The target was flavin reductase from Actinomycetes.

Target sequence: MTMAELDLRRVYGAYPTGVAAVAGLIGGRPVGLAASSFVPVSLDPPLVSVCMAHTSTTWPLLRDLPHIGISVLGAHQEETGRRLGARGGDRFAGVPWRSTANGCVLIEDAAAWYDCTVEQQFRSGDHDIVVLRVHDLDAAYGTPPLVFHASRFHQLR

Starting minibinder sequence: MSEVKEIDLEKLAKLYAAFYNDKWTLYASYDEEEDDYEVAVDLYKGVKAEDAMKEVREKLPDYDLYDIEEEYNFKLYIPIILIRAKKKQ

A model of the two together, with the target as the first chain:
């Protein structure tokens, strides 16, 4: 039985996700992208994962950085999610961010953040599954998460 | 010329359903605050926004469509049209 690409996208779109910004500092400038595939993986060692399309022009710029920042966007950060998910323009224009001494780029006032290094990458079809080791993290309790589902941003009720 | 099947946004939103064909998928939800519908249209490979909008307008003749923006579905790597829709009085 053969699946049509159309059917896959429609069915995949039904799965609700969070929205994560994956970013780092390159030449003093922020570089990053929005990802819907962020998943915590392991407590010991502390690992998270994200899937990166082989067509991404951004991931190759980030993957060899010493550290990469991941920010779980809050419900109030829909505009940031749209900009970081866009296919052009200045993704960070108007986006409040900070850098760490390690060169992470973190989105200000996010629901959570992670300071990470790439641990492994596994080729999986047209994506790599990227496993990252977590070195530092925090959460802003009371910040509801941003949700993506059915091609729209949502918030929890 | 045969009539094109109309989309009922109230029904789509109530049932959490989608209208789709081989070119695009349309989702809708009701916005209680604005008393209108938020509509998102995923455009599949090679489909131009202007062509899709022509079809969408034909299928939503009883709605005023406004605040139409082109965006990108960063999860599915395809263009989106975002639309606000309100039933004509």
């Amino acid at each position: 039985m053969t699946m049509a690409e159309l059917d896959l996208r429609r069915v995949y779109g039904a799965y609700p996700t969070g929205v994560a910004a994956v970013a780092g500092l390159i030449g003093g400038r922020p570089v990053g992208l929005a990802a819907s595939s962020f998943v915590p993986v392991s407590l010991d060692p502390p690992l998270v994962s994200v899937c990166m399309a082989h067509t991404s022009t951004t991931w190759p710029l980030l993957r060899d950085l010493p550290h990469i920042g991941i920010s779980v966007l809050g419900a109030h950060q829909e505009e940031t999610g749209r900009r970081l998910g866009a296919r052009g323009g200045d993704r960070f224009a108007g986006v409040p961010w900070r850098s760490t001494a390690n060169g992470c780029v973190l989105i200000e006032d996010a629901a959570a953040w992670y300071d990470c290094t790439v641990e492994q990458q596994f080729r999986s079809g047209d994506h790599d599954i990227v496993v990252l080791r977590v070195h530092d993290l925090d959460a802003a309790y009371g910040t509801p998460p941003l949700v993506f589902h059915a091609s729209r941003f949502h918030q929890l009720r | 010329m045969s009539e094109v099947k109309e989309i009922d946004l109230e029904k789509l939103a109530k049932l959490y359903a989608a209208f789709y064909n081989d070119k695009w998928t349309l989702y809708a939800s009701y916005d209680e605050e604005e008393d209108d519908y938020e509509v998102a249209v995923d455009l599949y490979k090679g489909v131009k926004a202007e062509d899709a909008m022509k079809e969408v307008r034909e299928k939503l003749p009883d709605y005023d469509l406004y605040d139409i923006e082109e965006e990108y579905n960063f999860k599915l790597y395809i263009p989106i049209i975002l639309i606000r829709a309100k039933k004509k009085q």

All structures and outcomes described here were predicted by computation, and none was measured in an experiment.

## Round 1: D22F and D42H

The binder's Asp22, in a loop, grazed the target's Leu6, while Asp42, in the second strand, hydrogen-bonded to the target's Ser151. With D22F and D42H, the variant was predicted to bind worse than the starting design, which was retained. It could not be placed reliably on the target. A bulkier histidine may have disrupted the bond to Ser151, but either mutation could have been responsible.

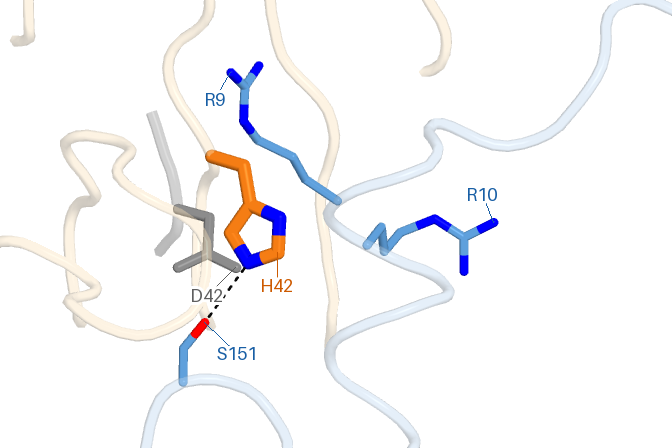
D42H is shown near the target's Arg9, Arg10 and Ser151, with the old side chain gray, the new one orange and target residues blue. Throughout, dashed lines are the polar contacts of just the one model drawn; the text goes by what most predictions agree on, which may be fewer bonds.

## Round 2: E71D and Y77I

E71D shortened a fourth-strand glutamate that lay against the target's Arg82 and formed a salt bridge with it. Y77I replaced a fifth-strand tyrosine that rested on the target's Ala53 and His127 and hydrogen-bonded to the latter. Predicted binding was essentially unchanged, and the starting design stayed. Asp71 preserved the salt bridge, whereas Ile77 only brushed Ala53, Thr55 and His127, suggesting that the aromatic ring was dispensable.

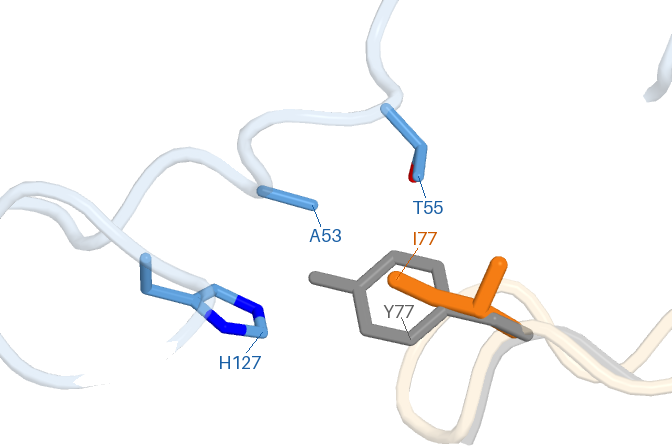
Y77I is shown with the target's Ala53, Thr55 and His127.

## Round 3: N21D and L82R

The binder's loop residue Asn21 had no lasting target contact, and its fifth-strand Leu82 only skimmed the target's Ser151. Together, N21D and L82R were computed to be favorable, giving the best design so far.

Asp21 made a backbone hydrogen bond with the target's Arg10, to which the binder's Thr25 now also bonded. The binder's new Arg82 reached the backbone of Ser151 with a hydrogen bond and lay against the target's Arg82 despite their like charges. The binder's Glu38 switched its salt bridge from the target's Arg152 to the target's Arg82, nearing the like-charged Glu78 there, while the binder's Glu71 and Asn73 lost some packing. The added hydrogen bonds may have outweighed these costs.

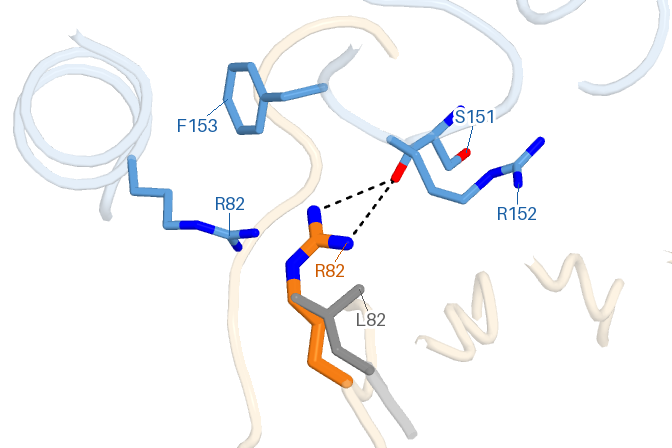
L82R is shown with the target's Arg82, Ser151, Arg152 and Phe153.

## Round 4: Y44R and E71K

Y44R replaced a loop tyrosine lying against the target's Leu6 and Arg9, and E71K reversed the charge paired with the target's Arg82. Predicted binding was far weaker than for the best design so far, and the pair was dropped. No dependable complex emerged. Both mutations put positive charge near target arginines, so repulsion was a plausible cause.

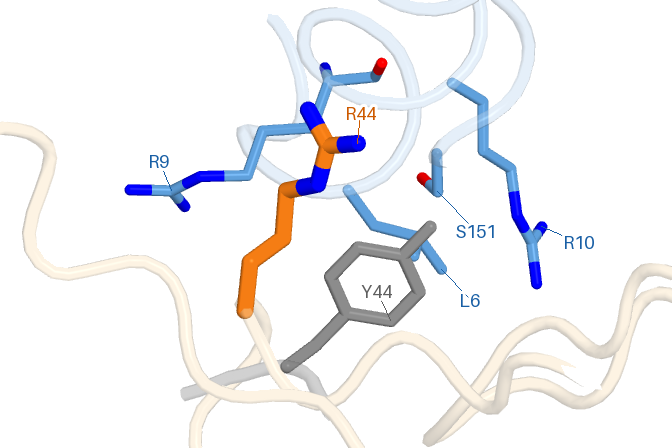
Y44R is shown overlaid on the earlier design's pose, with the target's Leu6, Arg9, Arg10 and Ser151.

## Round 5: F74E and R82L

The binder's loop residue Phe74 nestled among the target's Val19, Ala34, Ala35, Ser36, Gly85, Phe148 and Phe153. F74E was combined with R82L, which removed the binder arginine touching the target's Arg82 and Ser151. The resulting design was expected to be a much weaker binder and was discarded. Its position on the target was uncertain. Because the starting design had tolerated Leu82, the likelier cause was a charged glutamate replacing an aromatic ring in a largely nonpolar pocket.

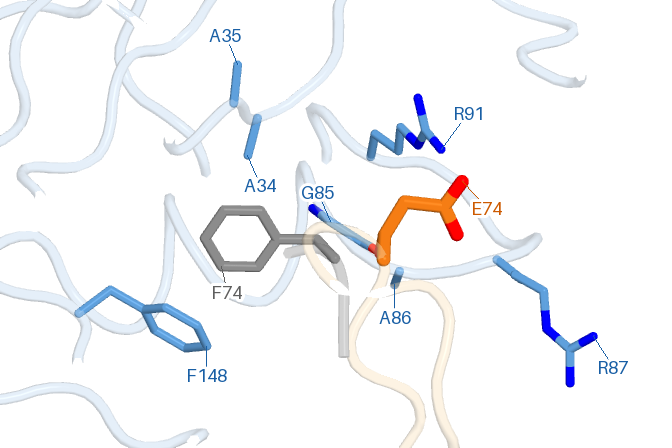
F74E is shown with the target's Ala34, Ala35, Gly85, Ala86, Arg87, Arg91 and Phe148.

## Round 6: S29Y and I78E

In the binder's first strand, Ser29 hydrogen-bonded to the target's Arg152, and in its fifth, Ile78 leaned on the target's Arg9. S29Y with I78E was computed to be strongly unfavorable, and neither was kept. The binding arrangement was left unresolved. Tyrosine may have been too large for its site, or glutamate a poor substitute for a nonpolar residue that favors strands.

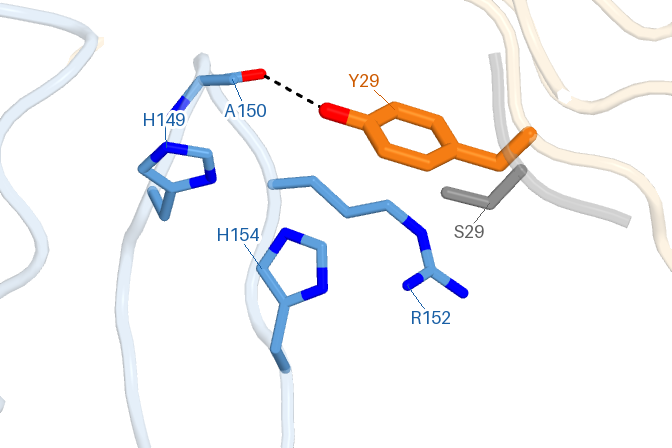
S29Y is shown with the target's His149, Ala150, Arg152 and His154.

## Round 7: W24E and I78M

W24E replaced a first-strand tryptophan in slight contact with the target's Arg10, and I78M changed the isoleucine beside the target's Arg9. This variant was predicted to bind far worse and was set aside. Without a trustworthy model of the complex, contacts offered no explanation. Tryptophan may have supported the binder's own fold, or the strand may have needed isoleucine's branched shape.

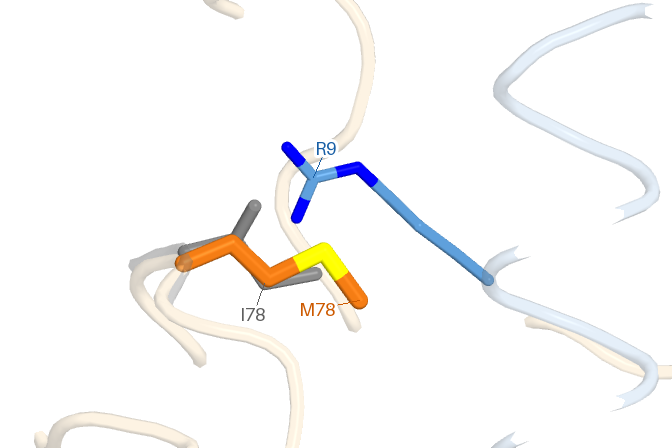
I78M is shown with the target's Arg9.

## Round 8: D21N and S29G

D21N reverted the residue that made a backbone hydrogen bond with the target's Arg10, and S29G removed the hydroxyl bonded to the target's Arg152. Predicted binding was stronger, and this became the best design so far.

Asn21 had no persistent contact, the binder's Thr25 lost its bond to Arg10, and Gly29 scarcely met Arg152. The binder's Glu38, however, regained its salt bridge with Arg152. Glycine may have made room for that pairing, although its effect was not tested alone.

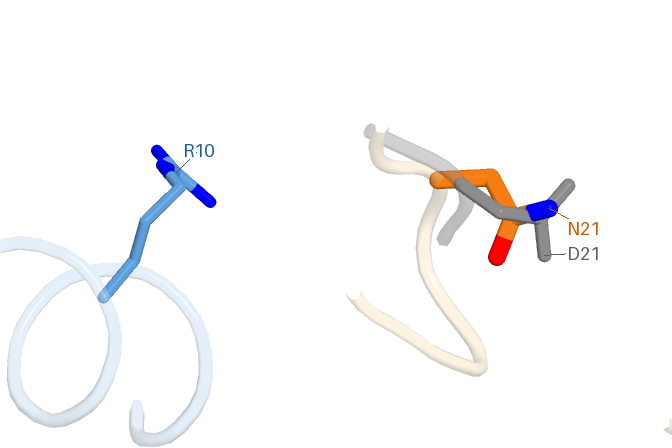
D21N is shown with the target's Arg10.

## Round 9: A28L and N73H

A28L enlarged a first-strand alanine at the fringe of the target's Arg152. N73H replaced a fourth-strand asparagine that contacted the target's Phe148 and hydrogen-bonded to Ser151. The pair was computed to be highly unfavorable and was not carried forward. No reliable binding mode was found. Either larger side chain could have caused crowding, with histidine perhaps disturbing the neighboring Phe74 of the binder.

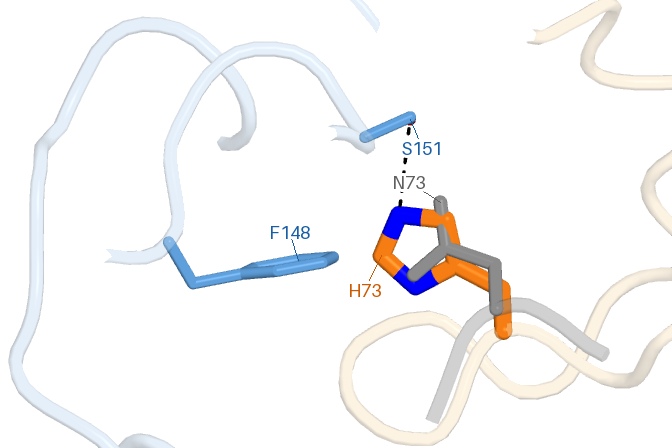
N73H is shown with the target's Phe148 and Ser151.

## Round 10: A18P and I78V

The binder's loop residue Ala18 made no consistent target contact, while Ile78 rested against the target's Arg9. With A18P and I78V, the design was expected to be a stronger binder, making it the best design so far.

Pro18 also stayed clear of the target, Val78 maintained the Arg9 contact, and the binder's Tyr16 settled against the target's His149. Proline may have stiffened the loop in a helpful shape. Valine, unlike the glutamate and methionine tried earlier, shared isoleucine's branching close to the backbone, which suits strands.

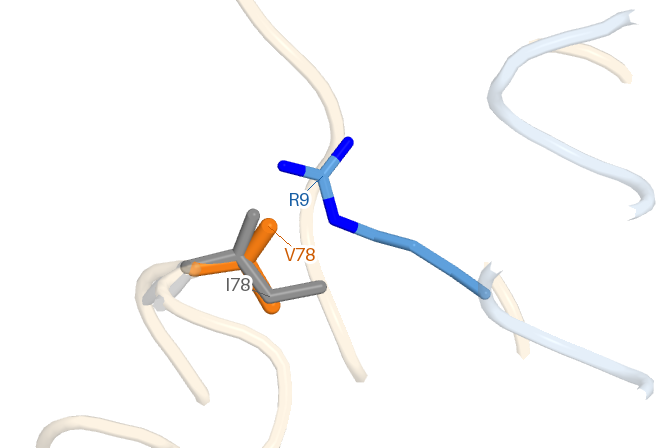
I78V is shown with the target's Arg9.

## Round 11: D22Y and L76Q

D22Y altered the aspartate grazing the target's Leu6. L76Q replaced a loop leucine that lay against the target's Arg9 and made a backbone hydrogen bond with it. The variant was predicted to bind worse, so the Round 10 design stood.

Tyr22 packed against Leu6, and Gln76 added hydrogen bonds to Arg9. Yet the binder's Tyr16, Thr25 and Val78 lost their packing with the target's His149, Arg10 and Arg9, respectively. The local gains apparently did not repay those losses.

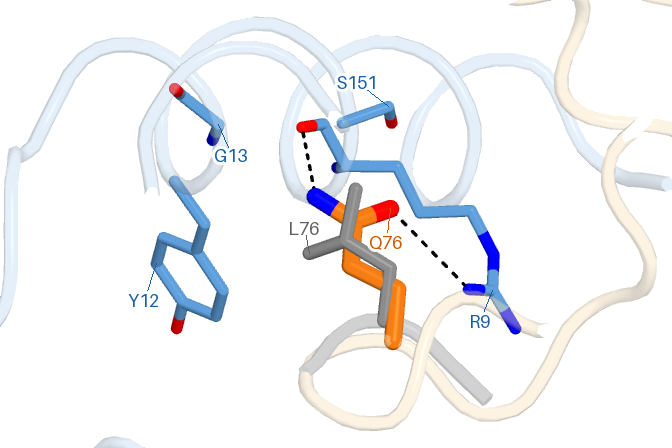
L76Q is shown with the target's Arg9, Tyr12, Gly13 and Ser151.

## Round 12: T25R and Y27L

In the binder's first strand, Thr25 touched the target's Arg10, and Tyr27 covered the target's Ala150 and Ser151. After T25R and Y27L, predicted binding was much weaker, and both were dropped.

Arg25 lay against Arg10 and hydrogen-bonded to its backbone and to Ser151, while Leu27 reached only Ala150. The binder's Tyr16 gained a bond to the target's His149, and Leu76 gained packing with the target's Tyr12 and Gly13, but Lys75 lost its bond to the Tyr12 backbone. That loss, the missing ring or positive charge beside Arg10 could have contributed.

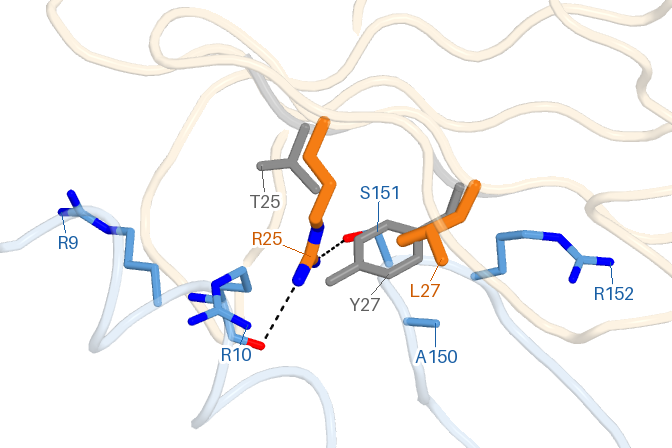
Y27L and T25R are shown with the target's Arg9, Arg10, Ala150, Ser151 and Arg152.

## Round 13: N21D and E71L

The binder's Asn21 now lightly touched the target's Leu6 and Arg10, and Glu71 still formed a salt bridge with the target's Arg82. N21D with E71L was computed to be roughly neutral, leaving the Round 10 design in place. Asp21 recovered the backbone hydrogen bond with Arg10, and Leu71 traded the salt bridge for packing. Either both changes mattered little or their effects canceled.

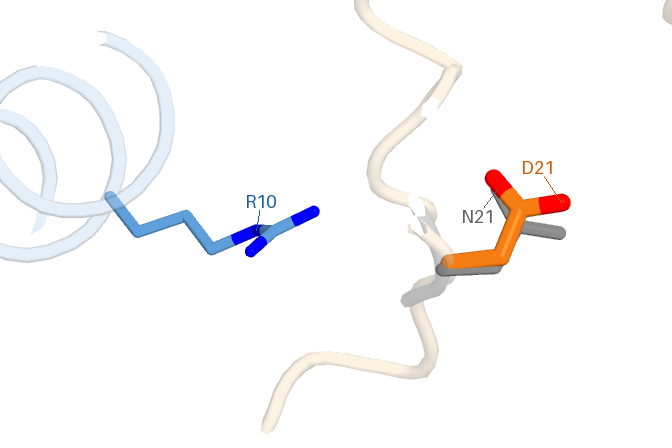
N21D is shown with the target's Arg10.

## Round 14: Y44W and L76E

Y44W enlarged the aromatic residue against the target's Leu6 and Arg9, and L76E replaced the leucine that also contacted Arg9. The design was expected to be a far weaker binder and was abandoned.

Trp44 kept the tyrosine's partners, and Glu76 added a salt bridge with Arg9. However, the binder's Tyr77 and Val78 lost packing with the target's His127 and Arg9, respectively. As in Round 11, a polar residue at position 76 may have pulled Arg9 away from Val78, although tryptophan's bulk could also have mattered.

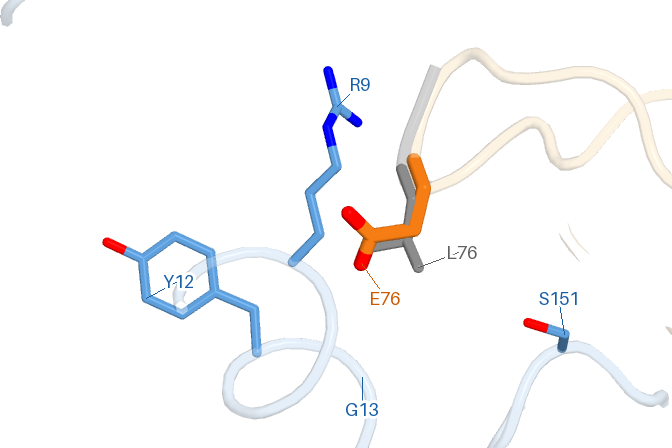
L76E is shown with the target's Arg9, Tyr12, Gly13 and Ser151.

## Round 15: N21D and Y77E

N21D again changed the asparagine skimming the target's Leu6 and Arg10. Y77E replaced the tyrosine that rested on the target's Ala53 and His127 and hydrogen-bonded to that histidine. The variant was predicted to bind better, and both mutations were kept.

Asp21 made its backbone hydrogen bond with Arg10, and Glu77 preserved a bond to His127 without the ring's packing. Added negative charge may have suited this arginine-rich surface, but neither mutation could be credited alone.

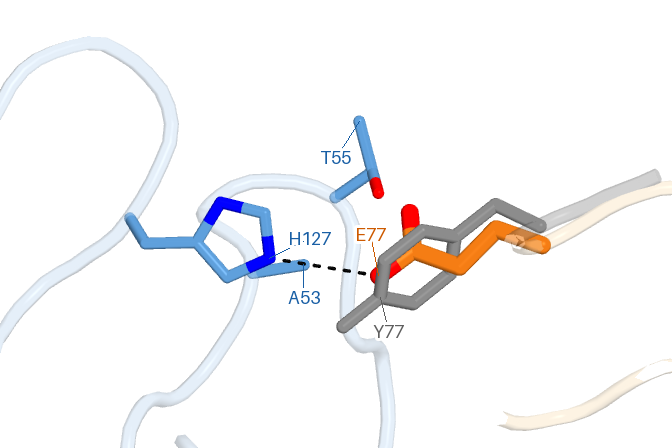
Y77E is shown with the target's Ala53, Thr55 and His127.

## What the target wants

The Round 15 design was the best overall. It carried A18P, N21D, S29G, Y77E, I78V and L82R, had a confidently modelled interface, and was predicted to bind far better than the starting design.

Final sequence: MSEVKEIDLEKLAKLYAPFYDDKWTLYAGYDEEEDDYEVAVDLYKGVKAEDAMKEVREKLPDYDLYDIEEEYNFKLEVPIIRIRAKKKQ

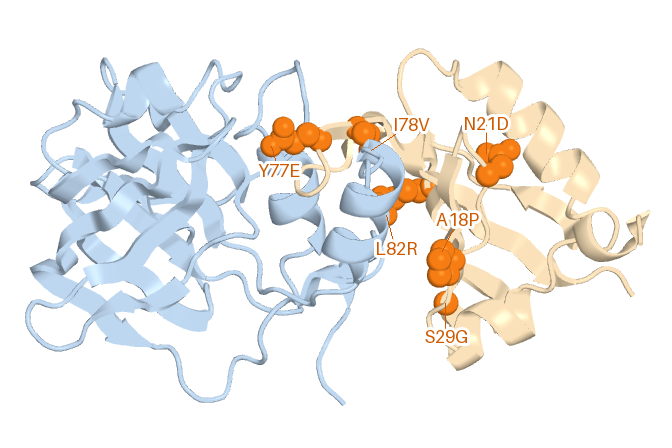
The final complex is shown with the target pale blue, the binder pale orange and the side chains differing from the start as orange spheres.

Since mutations always came in pairs, preferences at single positions remained inferences. The predictions favored a binder with aromatic Phe74 in the target's nonpolar pocket and Lys75 bonded to the backbone of the target's Tyr12 and Tyr15. Around the target's Arg9, they favored packing by Tyr44, Leu76 and a branched residue at position 78. The target's Ser151 was best served by the ring of Tyr27 and hydrogen bonds from Asp42, Asn73 and the binder's Arg82.

The predictions also favored proline at binder position 18, a small residue at 29, and acidic residues at 38 and 77, facing the target's Arg152 and His127. Position 21 accepted aspartate or asparagine, and position 71 accepted glutamate, aspartate or leucine. They disfavored designs with charge in the Phe74 pocket, positive residues at 25, 44 or 71, larger side chains at 22, 28, 29, 42 or 73, and polar replacements for Leu76, even those that added bonds to the target.